The starting design is a 113-residue nanobody set against a winged helix-turn-helix transcriptional regulator from Desulfobulbaceae, with its CDR loops over an acidic helix and part of its framework beside an aromatic strand. All structures and outcomes here are computed, and none has been confirmed by experiment.

Target sequence: MNDHDVENVAALLKTMAHPIRLKILCLLQDREMTVGEIRDEVKTTNANVSQHLSILRNKDIISFRKDANFIFNKIADPRIIDLMATMKTTFCPED

Starting nanobody: QVQLVESGGGLVQPGRSLRLSCAASGYTISKHSTAWYRQAPGKQRELVASIYSDGSTEYADSVKGRFTISRDNGKNTVYLQMNSLKPEDTAVYYCNVGARGYWGQGTQVTVSS

A model of the two together, with the target as the first chain:
């Protein structure tokens, strides 16, 4: 792979390498979720969830979809969905 | 084991009211978010109202001022009070706990003259 691709993949992995951000991505691999739903499942503060969502959004890992007045977070890149599924299968033998 | 039992649906005339209930067991609703979704025939399921663990609520614009989500932690039950019902509120209503895919079979609400 060229040096540009290596740098992009390394940056992606660095962004994902946080327990809270990995848990957010695990939740989102199956469905879209509001911020409040994510906060309640991750069991952390509003400020901490918002910070981690901003980090993921700034790297285009997640995006927002507005439905009426609700804002749903979702994984923006289907390759990340595939990566999360592979990591789950490889490292979490019980589904 | 988590179980959700939705009830309170029916056939009503426009302008009338219904109260939906979602009784949960095997799960403590005050520690998680609970939401009501609805699905009309031929349409995608849509979020109608949410109540979060801290007691805050959110509503779809189409139901604000007419619908109220609430909970009774002692009964481990979430409610949707639906006032001023319109034909466009016709749908199967589902409750969802913790955004985890815990769903009941739904309760039909039909608003028709």
């Amino acid at each position: 792979m060229n040096d540009h691709d290596v740098e992009n993949v390394a940056a992606l992995l660095k962004t994902m390498a946080h327990p809270i951000r990995l848990k957010i991505l695990c939740l989102l691999q199956d469905r879209e979720m509001t911020v409040g739903e994510i906060r309640d499942e991750v069991k952390t503060t509003n400020a901490n969830v918002s910070q981690h969502l901003s980090i993921l959004r700034n790297k285009d890992i997640i995006s927002f979809r507005k439905d009426a007045n609700f804002i749903f977070n979702k994984i923006a890149d289907p390759r990340i969905i595939d990566l999360m599924a592979t990591m789950k299968t490889t490292f979490c033998p019980e589904d | 084991q988590v179980q959700l039992v939705e009830s309170g649906g029916g056939l009503v005339q426009p302008g009338r009211s219904l109260r939906l209930s979602c009784a949960a067991s095997g799960y403590t609703i005050s520690k998680h978010s609970t939401a009501w979704y609805r699905q009309a025939p031929g349409k995608q399921r849509e979020l109608v109202a949410s109540i979060y663990s801290d007691g805050s609520t959110e509503y779809a614009d189409s139901v604000k001022g007419r619908f109220t989500i609430s909970r009774d932690n002692g009964k481990n039950t979430v409610y949707l009070q639906m006032n001023s019902l319109k034909p466009e509120d016709t749908a199967v209503y589902y409750c969802n706990v913790g955004a985890r895919g815990y769903w009941g079979q739904g309760t039909q609400v039909t608003v028709s003259s």

Residues are numbered sequentially along each chain, not by an antibody scheme. On the helix, the binder's Tyr52 lies against target Gly36 and Glu37, Ser33 and Ser53 hydrogen-bond to target Asp40, and Arg100 pairs with target Glu41. Binder Leu47 covers the strand's Phe70 and Phe72, while Tyr59 and Asp61 make backbone hydrogen bonds with target Asn69. Each variant is compared with the baseline, the best design so far, and every substitution is in the binder.

The first variant has tryptophan in place of Asp54 and phenylalanine in place of Glu58, CDR2 residues that respectively graze target Arg39 and rest on target Phe70. It is predicted to be strongly deleterious, and the model finds no reliable pose. Added bulk or lost negative charge could be responsible.

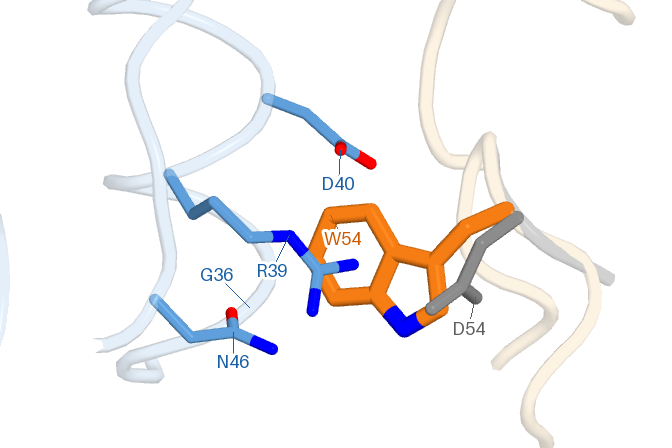
Tryptophan at 54, overlaid on the baseline pose near target Arg39 and Asp40, with the old side chain gray, the new one orange and target residues blue. Only one of the repeated predictions is pictured each time, with dashes for its possible hydrogen bonds; the text goes by what most predictions agree on, which may be fewer bonds.

Proline in place of Lys31, whose CDR1 backbone hydrogen-bonds to target Lys43, comes with aspartate in place of Glu58, beside target Phe70. The pair comes out behind in the prediction, with its placement uncertain. Proline may constrain the loop, or the shorter acid may fall short of the ring.

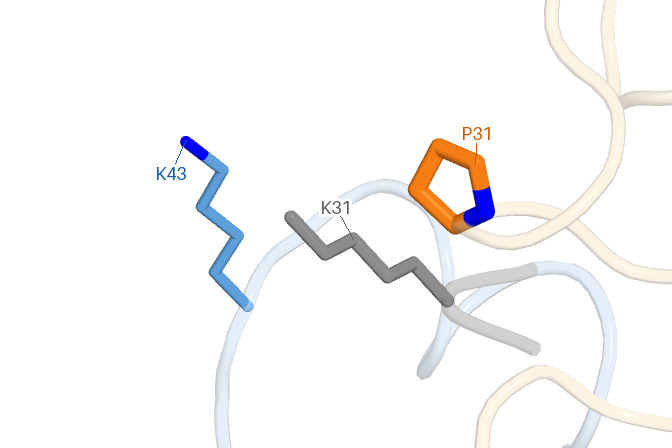
Proline at 31 beside target Lys43.

In CDR3, tryptophan in place of Arg100 alters the residue that forms a salt bridge with target Glu41. This variant is far less likely to bind, by the model, and has no dependable pose. A bulky neutral ring probably suits this acidic spot poorly.

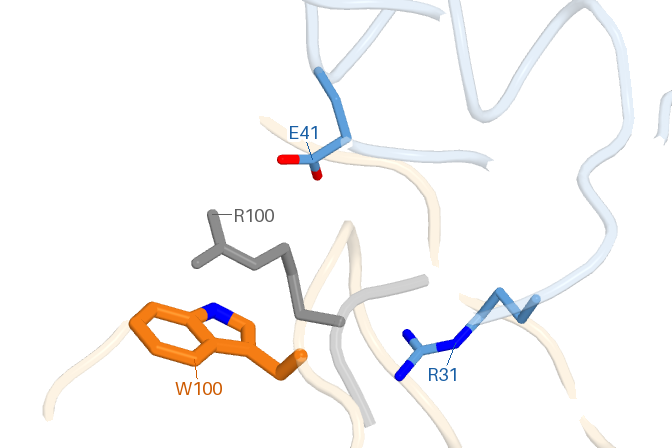
Tryptophan at 100, overlaid on the baseline pose near target Arg31 and Glu41.

Glutamate in place of Ser50 changes a CDR2 residue with no consistent target contact. The substitution is predicted to be very harmful, leaving the complex unresolved. A longer, negative side chain may be crowded here, or repelled by target Glu37.

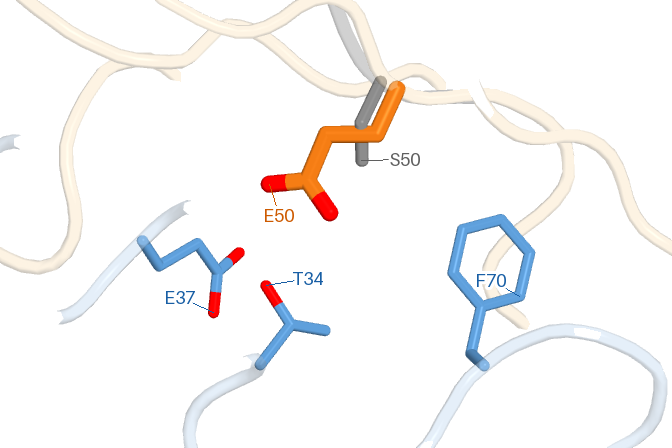
Glutamate at 50 with target Thr34, Glu37 and Phe70.

Next come leucine in place of Tyr52, which hydrogen-bonds to target Thr34 as well as covering the helix, and serine in place of Asp54, at the fringe of target Arg39. The variant is predicted to bind much more weakly and cannot be placed with confidence. Leucine lacks tyrosine's flat ring and hydroxyl, though serine may contribute.

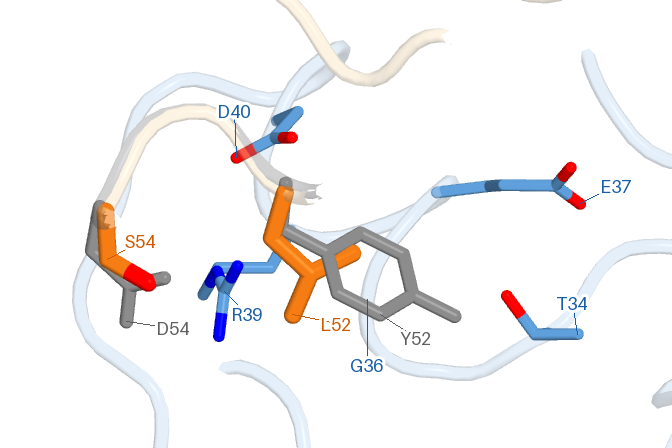
Leucine at 52 and serine at 54, overlaid on the baseline pose near target Thr34, Glu37 and Arg39.

Valine in place of Ile29, a CDR1 residue without steady target contact, accompanies methionine in place of Ser53, which hydrogen-bonds to target Asp40 through backbone and side chain. Together they are predicted to be beneficial, and both enter the baseline. Met53 keeps the backbone bond and lies against Asp40, while Val29 stays clear of the target. The added packing is a plausible cause, although the substitutions are not separated.

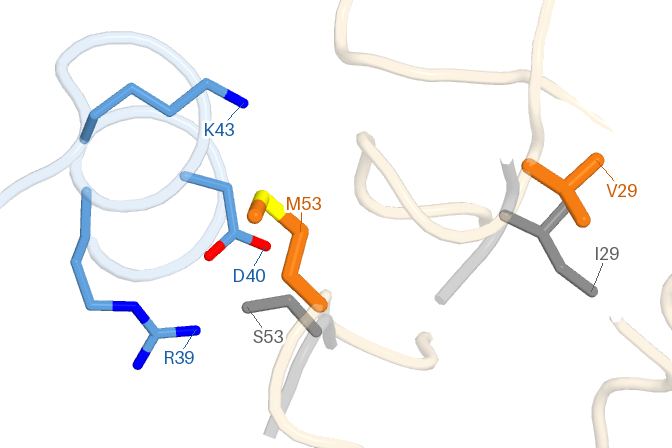
Methionine at 53 and valine at 29, with target Arg39, Asp40 and Lys43.

In this baseline, binder His32 hydrogen-bonds to target Glu41, and Ala99 touches target Met33 and Glu37 while its backbone bonds to target Arg31. With serine in place of His32 and valine in place of Ala99, the design is less likely to bind, by the model. Ser32 still bonds to Glu41, but Val99 now meets target Leu27, Met33 and Glu41, and the Arg31 bond passes to binder Gly98. The branched side chain may displace CDR3.

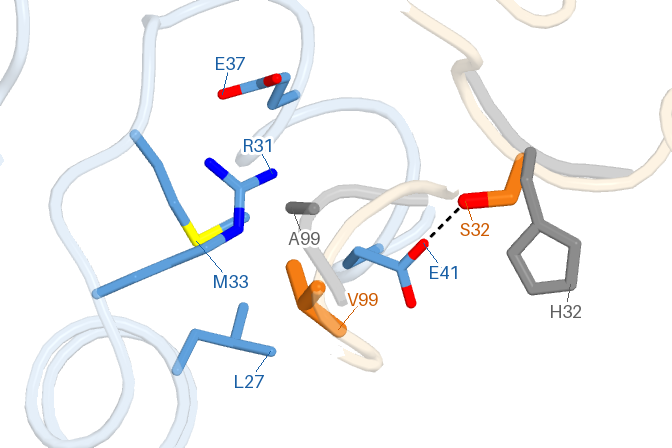
Valine at 99 and serine at 32 among target Leu27, Arg31, Met33 and Glu41.

Tryptophan in place of Glu58, now only brushing target Phe70, is paired with asparagine in place of Tyr59, whose backbone bonds to target Asn69. The prediction puts this variant far behind, without a settled pose. Either substitution could disturb the approach to the strand.

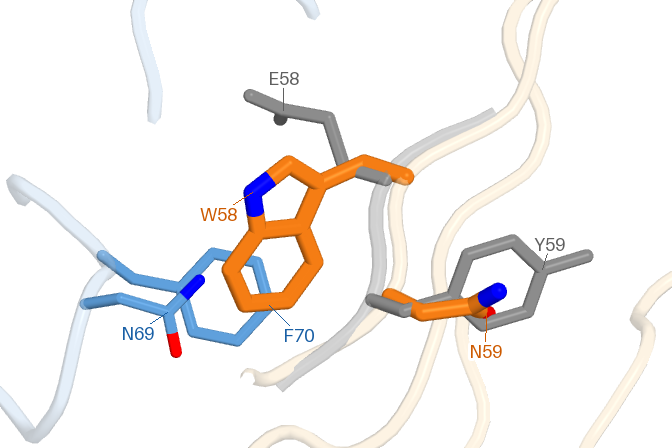
Tryptophan at 58 and asparagine at 59, overlaid on the baseline pose by target Asn69 and Phe70.

Another variant carries tryptophan in place of Met53, against target Asp40, and valine in place of Tyr59, next to target Asn69. Much weaker binding is predicted, and no trustworthy arrangement emerges. A rigid indole may not fit where flexible methionine does, but valine's share is unknown.

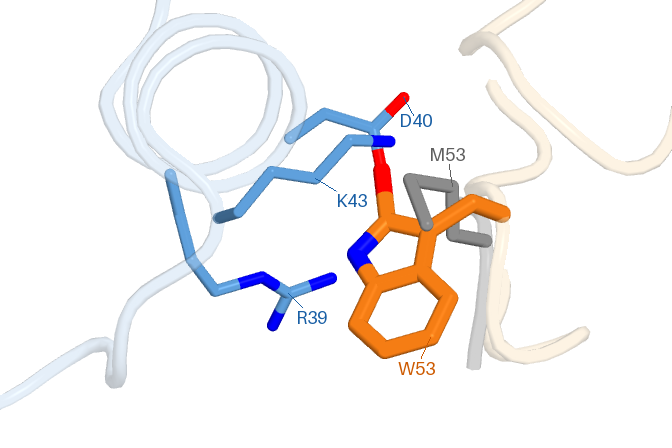
Tryptophan at 53 near target Arg39, Asp40 and Lys43.

Methionine in place of Ser33, which now lightly touches target Glu37 and Asp40, joins valine in place of Tyr52, whose ring spans target Gly36, Glu37 and Asp40. The combination is predicted to be highly deleterious, with no clear pose. Valine probably leaves the helix uncovered, and methionine may crowd it.

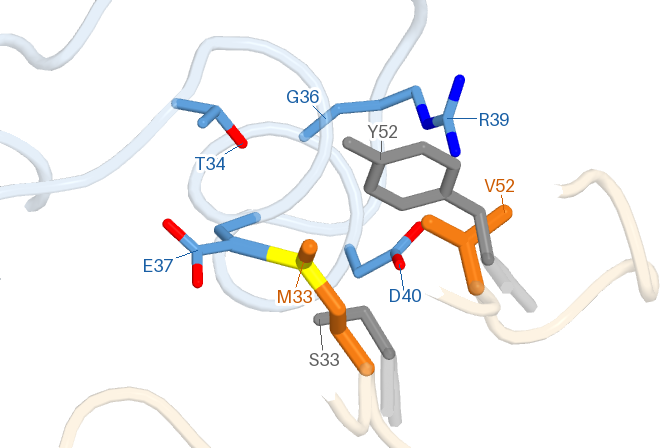
Valine at 52 and methionine at 33 facing target Gly36, Glu37 and Asp40.

Serine in place of Tyr52, on the helix, and lysine in place of Arg100, opposite target Glu41, retain a hydroxyl and a positive charge. The variant comes out far behind in the prediction and lacks a credible pose. Reach and shape may matter as much as those functional groups.

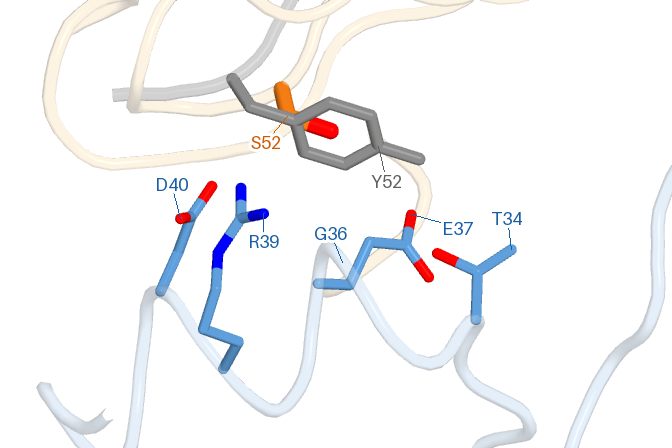
Serine at 52 with target Thr34, Gly36 and Glu37.

The same contacts are in play with phenylalanine in place of Tyr52 and histidine in place of Arg100. By the model, binding is much less likely, and the placement is again unreliable. Phenylalanine cannot hydrogen-bond to target Thr34 and histidine is mostly uncharged, so either loss could matter.

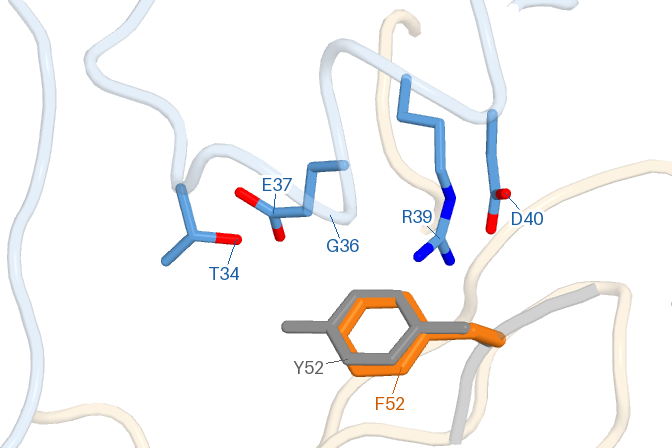
Phenylalanine at 52 with target Thr34, Gly36 and Glu37.

Within CDR3, leucine in place of Ala99, against target Met33 and Glu37, is combined with valine in place of Arg100, the partner of target Glu41. These are predicted to be severely harmful, and no firm pose results. The loop gains bulk and loses charge at once, and both may count against it.

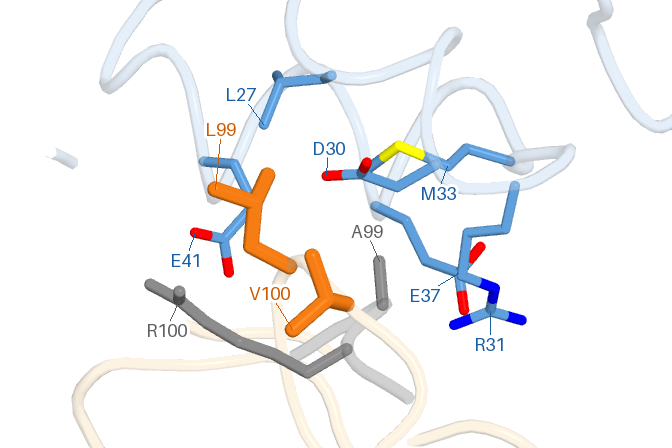
Leucine at 99 and valine at 100, overlaid on the baseline pose near target Met33, Glu37 and Glu41.

Isoleucine in place of Asp54 and proline in place of Arg100 replace residues that skim target Arg39 and pair with target Glu41, respectively. The design is predicted to bind more weakly. It retains a pose, so that salt bridge is not essential for placement, but neither new residue steadily touches the target. Binder Ala99 shifts from target Met33 toward Glu41, and both it and binder Tyr37 lose hydrogen bonds to target Arg31, suggesting a rearranged CDR3.

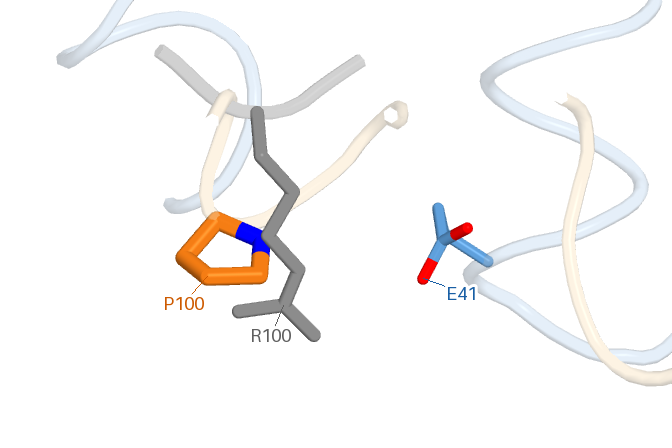
Proline at 100 with target Glu41.

Aspartate in place of Tyr52, over target Gly36 and Glu37, comes with leucine in place of Met53, on target Asp40. The model puts the pair far behind and cannot settle on a pose. Aspartate would bring negative charge to an acidic surface, though leucine's effect cannot be separated.

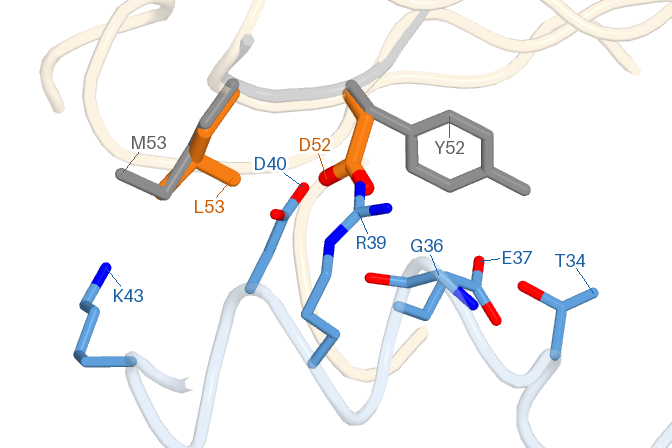
Aspartate at 52 and leucine at 53, overlaid on the baseline pose near target Glu37, Asp40 and Lys43.

Arginine in place of Tyr52, alone, puts a positive charge where the ring covers the helix and bonds to target Thr34. It is predicted to be strongly deleterious, with no convincing pose. Complementary charge apparently cannot replace tyrosine's fit, which is consistent with every other variant at this position.

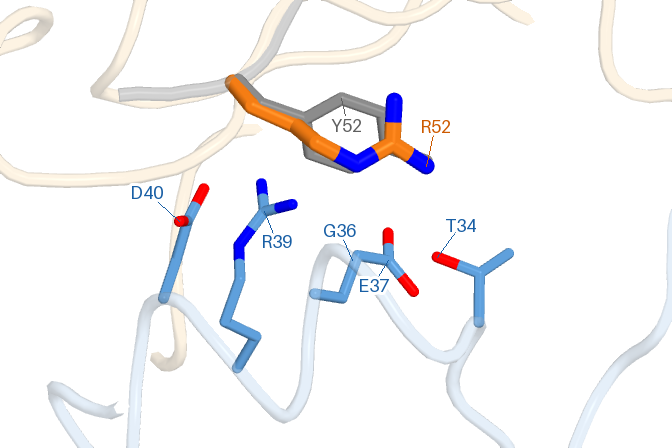
Arginine at 52, overlaid on the baseline pose near target Thr34, Glu37 and Asp40.

Arginine in place of His32, which hydrogen-bonds to target Glu41, is tried with leucine in place of Tyr59, whose backbone bonds to target Asn69. This variant is more likely to bind, by the model, and becomes the baseline. Arg32 forms a salt bridge with Glu41 and Leu59 preserves the backbone bond, although binder Tyr37 loses its bond to target Arg31 and Ala99 leaves target Glu37. The charge pair is the likelier source of the gain, but it is not isolated.

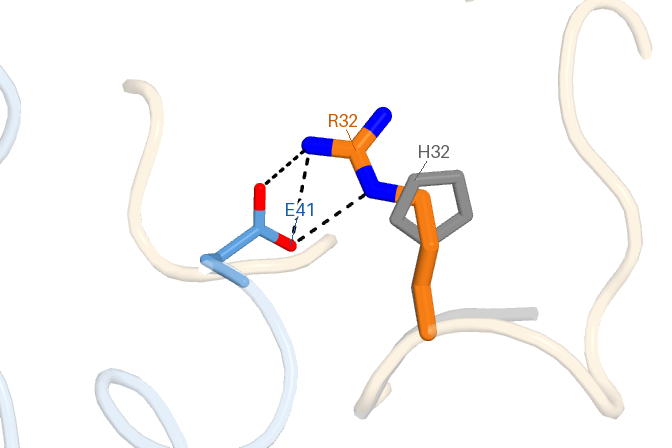
Arginine at 32 with target Glu41.

Lysine in place of Gly101 adds a side chain where CDR3 only just reaches target Arg31. The substitution is predicted to be helpful and is carried forward. Lys101 lies along Arg31 despite their like charges, and binder Ala99 regains target Glu37. Binder Arg100 gains a salt bridge with target Glu32, while nearing the positive target Arg65. The new packing and pairing presumably outweigh the repulsions.

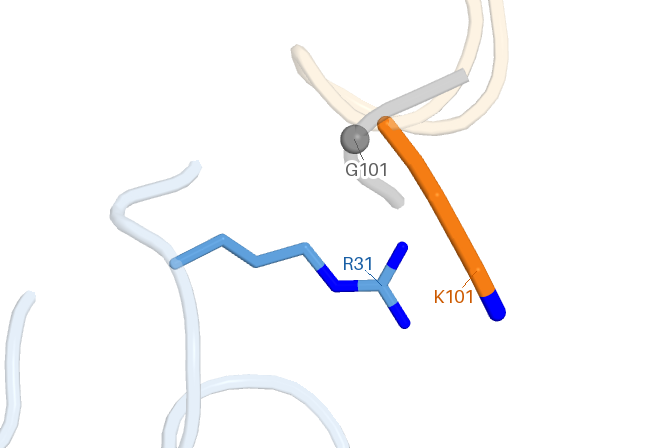
Lysine at 101 with target Arg31.

Tyrosine in place of Ala99 enlarges the residue resting on target Met33 and Glu37. The design comes out far behind in the prediction. Tyr99 keeps those contacts, reaches target Arg31 and hydrogen-bonds to target Glu41, while binder Ser56 and Glu58 engage target Arg39 and Phe70. However, the backbone bonds from binder Lys31 to target Lys43 and from binder Gly98 to target Arg31 disappear. The ring may shift the whole nanobody, so added contacts need not mean a better fit.

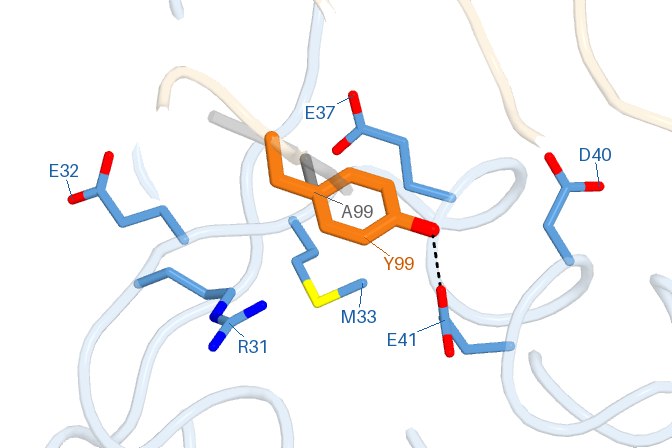
Tyrosine at 99 among target Arg31, Met33, Glu37 and Glu41.

The best design overall therefore carries Val29, Arg32, Met53, Leu59 and Lys101. It is predicted to bind much more tightly than the start, with moderate confidence in the modelled interface.

Final nanobody: QVQLVESGGGLVQPGRSLRLSCAASGYTVSKRSTAWYRQAPGKQRELVASIYMDGSTELADSVKGRFTISRDNGKNTVYLQMNSLKPEDTAVYYCNVGARKYWGQGTQVTVSS

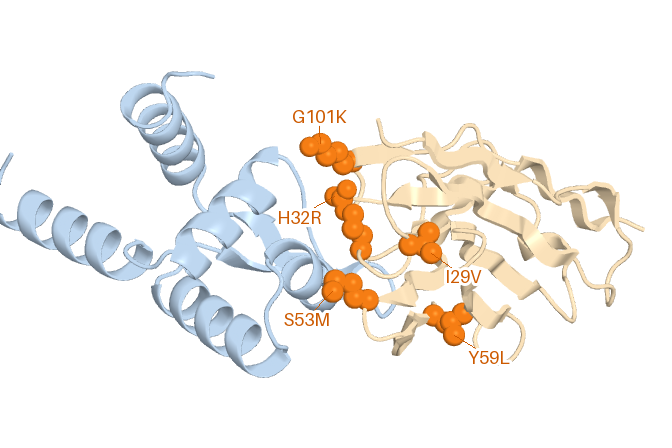
The final complex, with the target pale blue, the binder pale orange and side chains that differ from the start as orange spheres.

Against this target, the predictions favor a binder that covers the acidic helix with tyrosine at 52 and places charged partners around it. In the final model, binder Arg32 pairs with target Glu41, Arg100 with target Glu32 and Asp54 with target Arg39. A small serine at 33 and a flexible methionine at 53 meet target Asp40, and lysine at 101 lies along target Arg31. At the strand, binder Leu47 and Ala60 supply nonpolar contact with target Phe70, while the backbone at 59 and 61 holds target Asn69.

The predictions also favor keeping alanine at 99 and serine at 50. The clearest things to avoid, each tested alone, are glutamate at 50, arginine at 52, tyrosine at 99 and tryptophan at 100. Every replacement of Asp54 or Glu58 also falls behind, but always alongside another substitution, so the case for keeping them is less certain.